# A minibinder on the helices and strand of bacteriophage Gp15

The binder covers a largely hydrophobic, helical face of the bacteriophage Gp15 protein from Helcococcus kunzii, edged by glutamates and adjoining a short strand. In the starting model, the 70-residue minibinder lays two helices across this face and pairs a strand of its own with the target's.

Target sequence: MNYPKYIIYNNTEIPINWDFRAGIEFEKLIYDSSISEEERLIKILENYFKLLPKIDEPHLLINEILKFYRCGKELPRINEEDDVIRKKQAYDFVEDWGYIHAAFLQQYRVDLNTVKNLHWWQFKGMFESLDENTQFKKILGFRLIKIDSKMSKEQKKYYNEMKEIYKLPDKRTQEEIDEEFANAFF

Starting binder: VSRSRRPKWLKSDGSDDWYTVEEYAEFLRRAFARFRDGGDDGDDDDDDDDVAAALAYLFYLLFVFYLLLR

The predicted pose of the binder on its target:
């Protein structure tokens, strides 16, 4: 197995919960507006670890958690100066679970509700390799397609209807996100 | 992992001590509670270090999640 089961903190290997469900729970915790930031931190640690050494540099631990979550990839740099805005993810594992679960059954014959030993990195690779003929990928296509002036009126109507049918719930505006950050900080 | 009958960090002498995440969570909860209550009941230096460590976690986590939530 070449998928890591540890993270590295100051040259110490710390076992991490590498199950794909831990990565999904991490995303759920990030977007959970019903808990305090203190509770969010504690739940993230409980999600990923059973044992921890003394942590003198919390930012190093958090960076390693994020690196594990990103499957060992560094964040790509956007090649624009001062561009700190990142696009929202076009799917949500919780909202889209039915489509994702069906897609894995269809393409891999894997039942994500019962599988025992699927590593987060393996799951992400399989997820990113889902075929265009799965319903999940079709739905992503509807969410991402840009309506342009070259489309007929009938095409524009159709795609706008599909975008409405399959849109994700808009849980927060950017203003609400910024306010939550300021309130937690100040 | 078997849980120690007394927490290893209570000895204050092991540089290689490991803690269960439940013990670590309790430490963090206590530190955050002390910070919310103003921490005025005593100027114990150990308590101040515990609060500072917990706040460093919280500060960095909030910064990172602000970036992720965008």
């Amino acid at each position: 197995m070449n998928y890591p089961k540890y993270i590295i903190y100051n040259n110490t290997e710390i076992p991490i919960n590498w199950d794909f469900r831990a990565g999904i729970e991490f995303e759920k915790l990030i977007y959970d507006s019903s808990i305090s930031e203190e509770e969010r931190l504690i739940k993230i640690l409980e999600n990923y670890f059973k044992l921890l050494p003394k942590i003198d540099e919390p930012h190093l631990l958090i960076n390693e958690i994020l690196k594990f979550y990103r499957c060992g990839k560094e964040l790509p740099r956007i090649n624009e100066e001062d561009d700190v805005i990142r696009k929202k993810q076009a799917y949500d594992f919780v909202e889209d679970w039915g489509y994702i679960h069906a897609a894995f059954l269809q393409q891999y014959r894997v039942d994500l509700n019962t599988v025992k030993n699927l590593h987060w990195w393996q799951f992400k690779g399989m997820f990113e390799s889902l075929d265009e003929n799965t319903q999940f990928k079709k739905i992503l296509g509807f969410r991402l397609i840009k309506i342009d002036s070259k489309m007929s009126k009938e095409q524009k109507k159709y795609y706008n209807e599909m975008k409405e049918i399959y849109k994700l719930p808009d849980k927060r505006t950017q203003e609400e996100i910024d306010e939550e950050f300021a309130n937690a900080f100040f | 992992v078997s849980r120690s009958r007394r927490p290893k960090w209570l000895k204050s002498d092991g540089s290689d001590d490991w803690y269960t995440v439940e013990e670590y969570a309790e430490f963090l909860r206590r530190a955050f509670a002390r910070f919310r209550d103003g921490g005025d009941d005593g100027d114990d230096d150990d308590d101040d270090d515990d609060v500072a460590a917990a706040l460093a976690y919280l500060f960095y986590l909030l910064f990172v999640f602000y970036l992720l939530l965008r």

All structures and shifts in binding here are computed predictions, unconfirmed by measurement. Each candidate changes the best binder so far, called the parent, and is compared with it.

## Where the strand meets the first helix

With valine 21 changed to arginine, the target is predicted to be engaged far worse than by the parent. Val21 sits against target Leu45, Glu46, Phe49 and Lys50, sharing a backbone hydrogen bond with Lys50. The candidate has no reliable bound model, so I can only infer that this parent accommodates the long, charged side chain poorly.

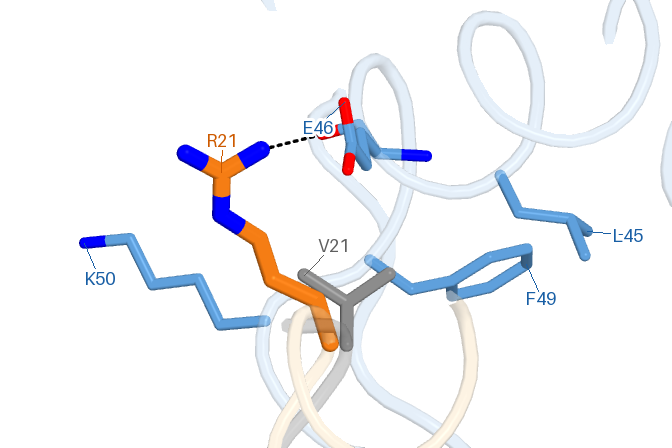
Valine 21 (gray) to arginine (orange), with target Leu45, Glu46, Phe49 and Lys50 in blue. Here and below, any dashes link polar atoms that lie close in one sampled model; only those that persist from model to model count as bonds in the text.

## The far end of the second helix

When leucine 69 is changed to phenylalanine, modelled binding should persist about unchanged. The binder shifts, and the ring keeps target Ile30 while exchanging target Tyr31 and Ile177 for target Tyr69. That looks like an even hydrophobic trade, and the parent stays.

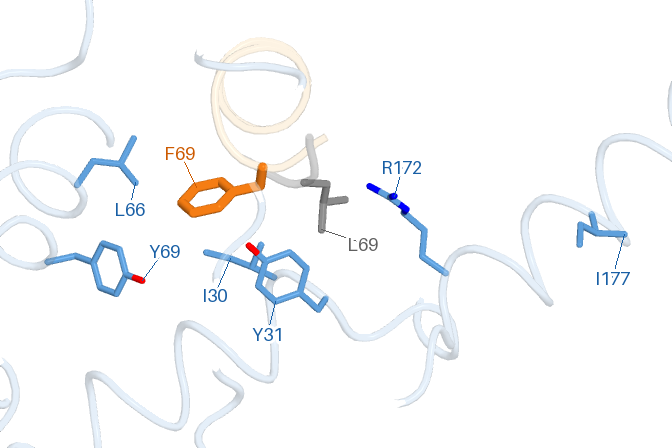
Leucine 69 to phenylalanine, with target Ile30, Tyr31, Tyr69 and Ile177.

For the complex, leucine 69 to tyrosine is computed to be roughly affinity-neutral. Tyrosine retains target Ile30 and Tyr31 but loses Ile177, so the larger side chain finds no new partner. It is not kept.

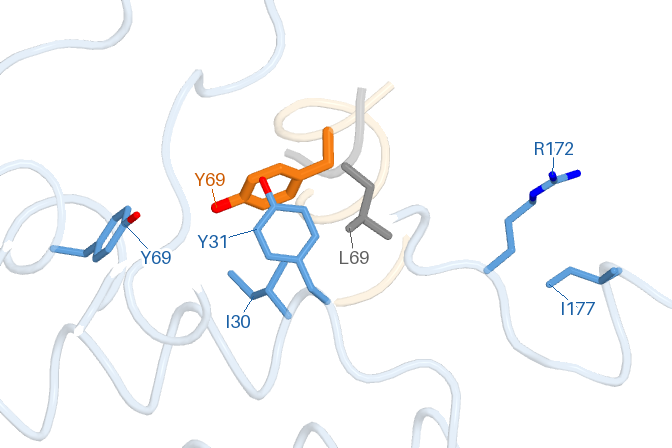
Leucine 69 to tyrosine, with target Ile30, Tyr31 and Ile177.

The leucine 62 to alanine candidate is predicted to bind about as well as the parent. Leucine rests on target Glu37 and Ala184, which alanine only grazes, while binder Tyr24 picks up target Leu45. Bulk here seems dispensable, but removing it brings no advantage, so leucine remains.

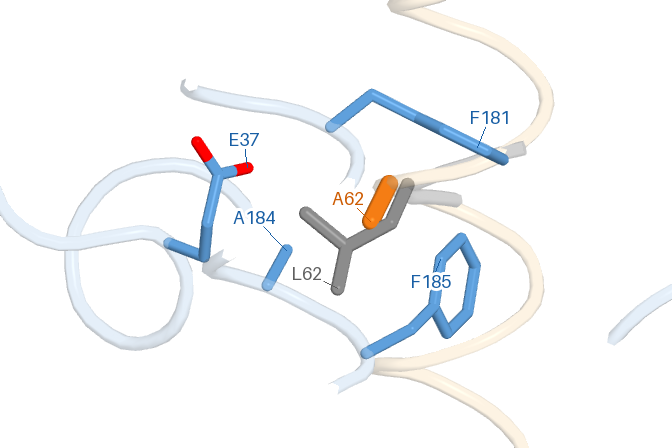
Leucine 62 to alanine, with target Glu37, Phe181, Ala184 and Phe185.

With phenylalanine 63 changed to asparagine, the target is expected to be engaged about as well as before. The ring only brushes target Phe181, and asparagine makes no lasting contact, so there is probably little to lose. The parent stands.

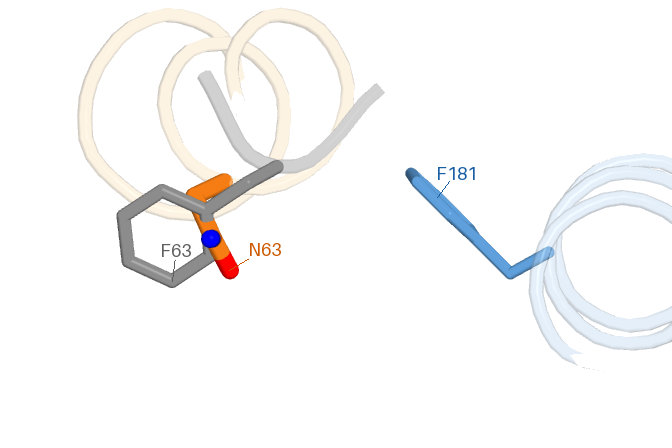
Phenylalanine 63 to asparagine, with target Phe181.

When arginine 70 is changed to methionine, predicted binding stays about level. This terminal arginine skims target Ile85, Arg86 and Gln174, whereas methionine settles on target Leu66 and Tyr69 in a shifted pose. Gains elsewhere, such as binder Phe63 on target Ile62, appear offset by losses, such as binder Leu61 leaving target Leu41. Arginine stays.

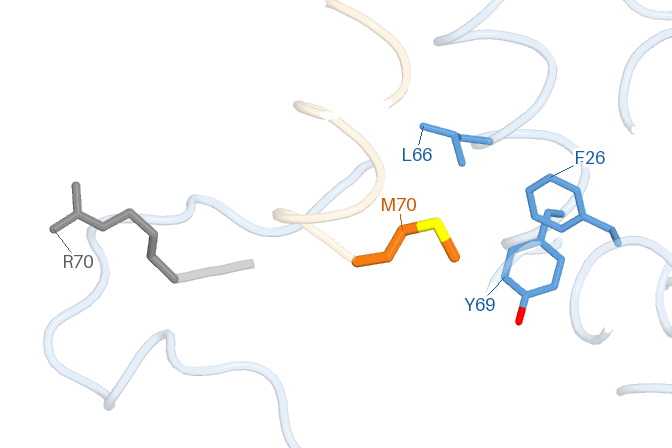
Arginine 70 to methionine, with the old binder laid onto the new pose beside target Phe26, Leu66 and Tyr69.

## The margins of the second helix

Alanine 53 to isoleucine is computed to be an affinity-enhancing change. Alanine, early in the helix, hardly reaches target Pro58; isoleucine lies against both Pro58 and Asp56 of the target. Binder Leu28 also gains target Leu41, though binder Tyr19 loses target Lys54. The larger aliphatic group plausibly covers surface that a methyl leaves open. This candidate becomes the parent.

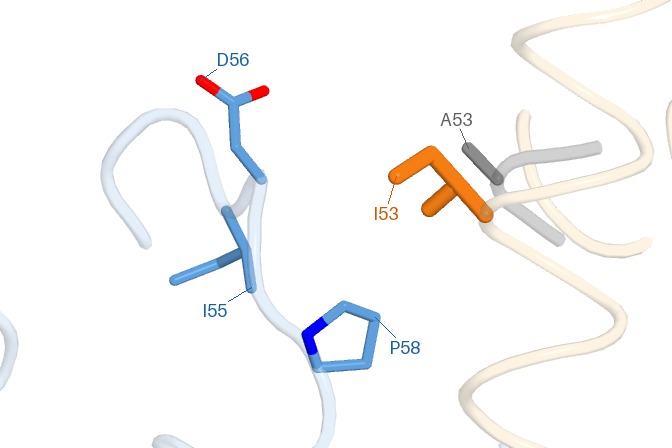
Alanine 53 to isoleucine, with target Ile55, Asp56 and Pro58.

The leucine 68 to tyrosine candidate is predicted to bind about as well as its parent. Leucine has no consistent partner here, while tyrosine reaches target Leu75, and binder Tyr19 recovers target Lys54. Touching that target loop apparently adds little, and the change is dropped.

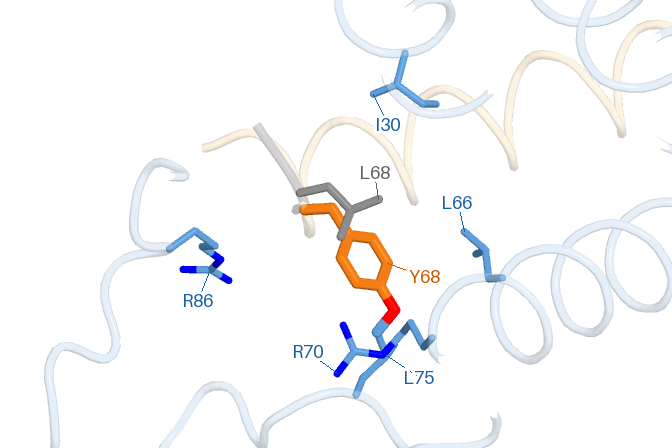
Leucine 68 to tyrosine, with target Ile30, Leu66 and Leu75.

## Across the strand and both helices

With tyrosine 19 to phenylalanine, valine 21 to arginine, leucine 61 to phenylalanine and leucine 69 to phenylalanine in place, the target is predicted to be engaged better than by the parent. All four are carried forward.

Phe19 preserves the backbone hydrogen bond to target Leu52 and lies over target Pro53 and Lys54. Arg21 gives up target Leu45 but keeps the backbone bond to target Lys50 and adds a hydrogen bond to the backbone of target Glu46. Nearby, binder Tyr24 loses target Ile55 and gains hydrogen bonds to the backbone of target Leu45 and Glu46.

On the second helix, Phe61 keeps leucine's partners, target Leu41 and Ile44, and extends to target Ile30 and Arg40. Binder Leu69 only grazes target Tyr31 in the parent, whereas Phe69 nestles among target Phe26, Ile30, Leu66 and Tyr69. The two rings may fill this hydrophobic face together, but no single change can take the credit. In the starting binder, Arg21 alone is predicted to be very damaging and Phe69 alone neutral, so context evidently matters.

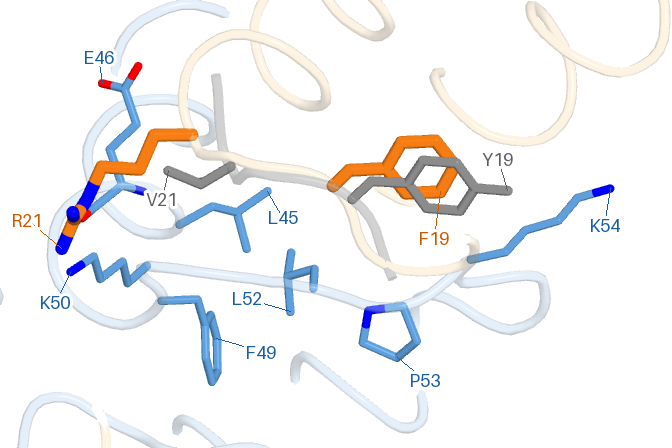
Valine 21 to arginine and tyrosine 19 to phenylalanine, with target Glu46, Lys50, Leu52, Pro53 and Lys54.

When tyrosine 57 is changed to phenylalanine, modelled binding should hold steady. Either ring sits among target Leu41, Leu45, Ile55, Pro58 and Leu61, and phenylalanine adds target Ile62. The ring seems to do the work without needing the hydroxyl. The parent keeps tyrosine.

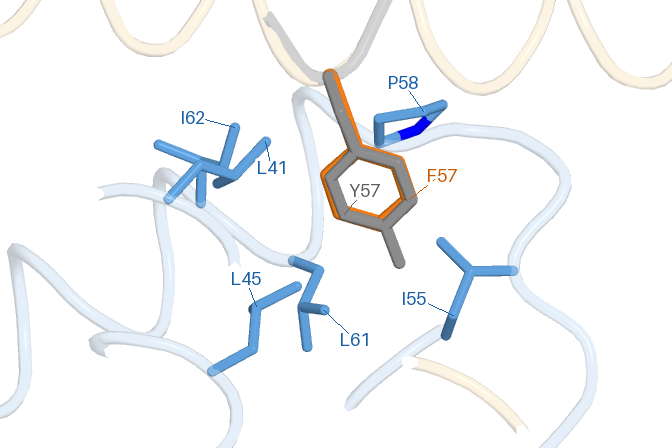
Tyrosine 57 to phenylalanine, with target Leu41, Leu45, Ile55, Pro58, Leu61 and Ile62.

Together, leucine 10 to isoleucine, phenylalanine 19 to methionine, tyrosine 24 to glutamate and phenylalanine 65 to glutamate are computed to be strongly affinity-reducing. No convincing complex emerges. In the parent, Leu10 has no stable target contact and Phe19 pairs with the target strand. Tyr24 bonds to target backbone while leaning on target Leu45 and Leu52, and Phe65 covers target Ile30. I suspect the carboxylates placed against hydrophobic surface, though neither is tested alone. The set is discarded.

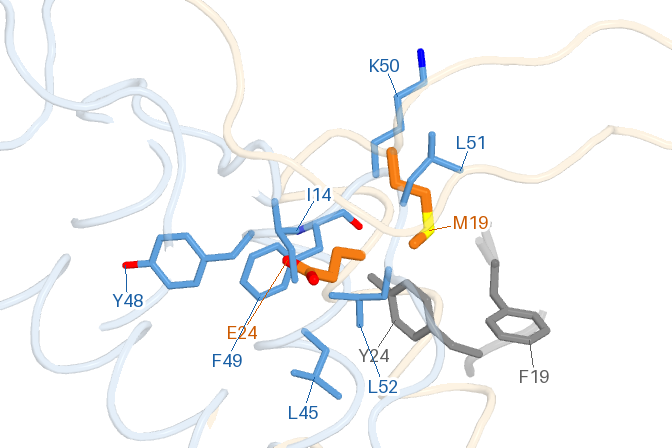
Tyrosine 24 to glutamate and phenylalanine 19 to methionine, laid onto the parent's pose with target Leu45, Phe49 and Leu52.

## The middle of the second helix

The alanine 56 to glutamate candidate is predicted to bind far worse. Alanine's methyl rests on target Pro58, and the glutamate version cannot be placed reliably. There may be too little room for a longer group that needs solvation. Alanine stays.

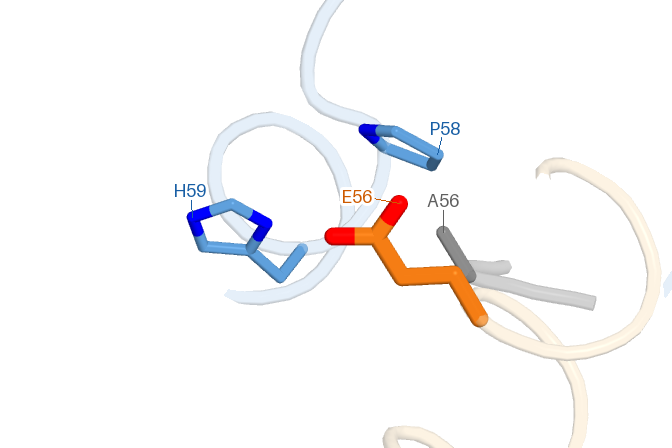
Alanine 56 to glutamate, with target Pro58 and His59.

With leucine 58 changed to proline, the target is expected to be engaged far worse. Leucine lies along target Glu37 and Glu38; with proline the pose is uncertain. Lacking an amide hydrogen, proline probably distorts the helix that presents binder Tyr57 and Phe61. Leucine is retained.

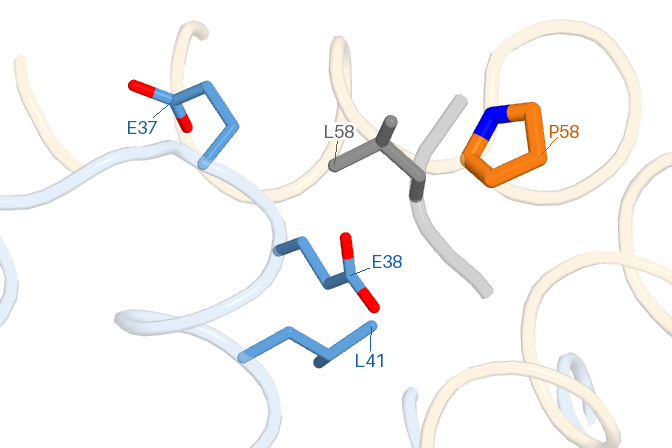
Leucine 58 to proline, with target Glu37, Glu38 and Leu41.

## The aromatic contacts and their neighbours

When tryptophan 18 to asparagine, tyrosine 24 to histidine, tyrosine 57 to asparagine and leucine 58 to arginine are applied, predicted binding weakens sharply. The parent's Trp18 spans target Thr12, Ile14, Pro15 and Leu51 through Pro53. Shrinking it and Tyr57 to small amides likely strips much hydrophobic packing, histidine may miss Tyr24's hydrogen bonds, and arginine replaces leucine's packing with a charge. Without a trustworthy pose these effects cannot be separated, and none of the changes is kept.

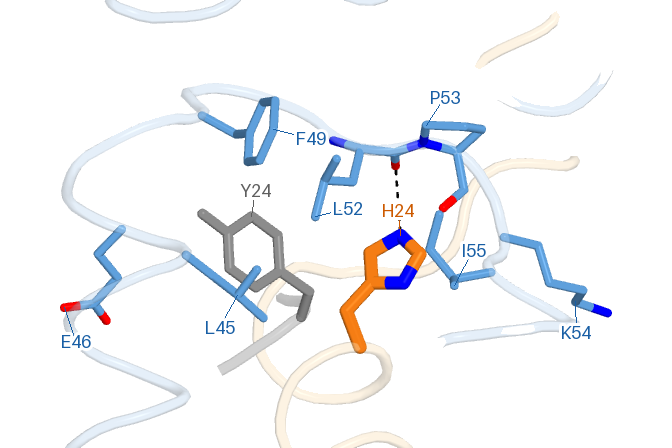
Tyrosine 24 to histidine, with target Leu45, Glu46, Phe49 and Leu52.

For the complex, phenylalanine 19 to methionine is computed to be about affinity-neutral. Methionine loses the ring's contact with target Pro53 and Lys54 but keeps the backbone bond to target Leu52, suggesting that strand pairing matters more than the side chain. It is therefore unlikely to explain, by itself, the large loss in the earlier set containing it. Phe19 stays.

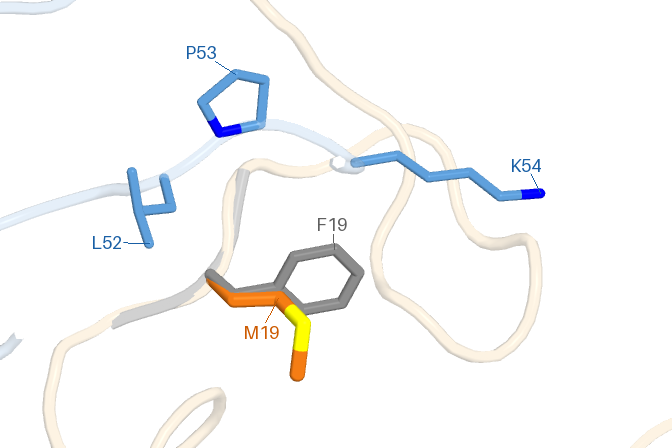
Phenylalanine 19 to methionine, with target Leu52, Pro53 and Lys54.

The phenylalanine 32 to histidine candidate is predicted to bind far worse. From the first helix, Phe32 presses on target Glu38 and Leu41, and histidine yields no dependable complex. A smaller, more polar ring presumably covers that leucine poorly, and the change is rejected.

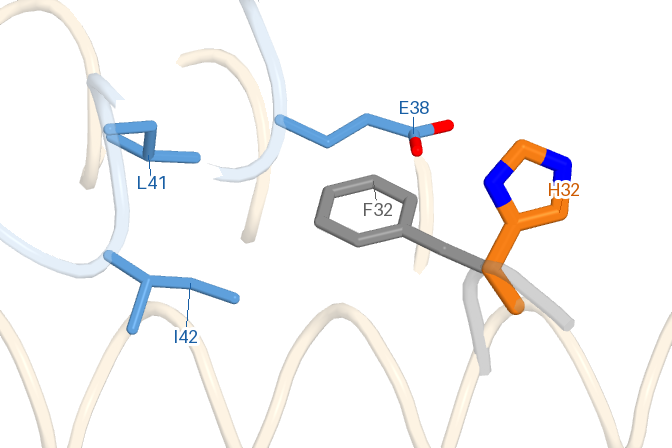
Phenylalanine 32 to histidine, laid onto the parent's pose with target Glu38, Leu41 and Ile42.

## The whole interface

The best design carries Phe19, Arg21, Ile53, Phe61 and Phe69. Its interface is confidently modelled, and it is predicted to bind far better than the starting binder.

Final binder: VSRSRRPKWLKSDGSDDWFTREEYAEFLRRAFARFRDGGDDGDDDDDDDDVAIALAYLFYFLFVFYLLFR

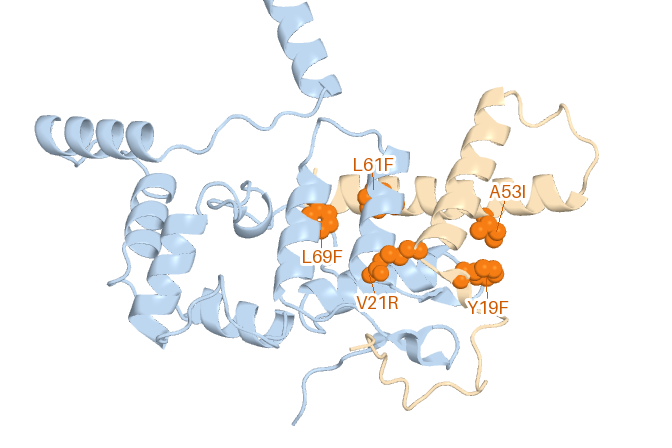
The final complex, with the target pale blue, the binder pale orange and the side chains that differ from the start as orange spheres.

The predictions favor a binder that pairs with the target strand and covers the neighbouring helices with hydrophobic side chains. On the binder's strand, that means a broad ring at Trp18 and backbone pairing at position 19, where the side chain can vary. On the first helix, it means Tyr24 reaching target backbone and a nonpolar ring at 32, with Arg36 forming a salt bridge to target Glu38. On the second, they favor isoleucine at 53, a small residue at 56, a helix-compatible one at 58 and an aromatic at 57. Phe61 and Phe69 are favored as a set with Phe19 and Arg21, while binder positions 62, 63, 68 and 70 seem indifferent to the changes tried.

The predictions disfavor glutamate at 56, proline at 58, histidine at 32, arginine at 21 on its own, and replacing several interface aromatics with polar or charged residues.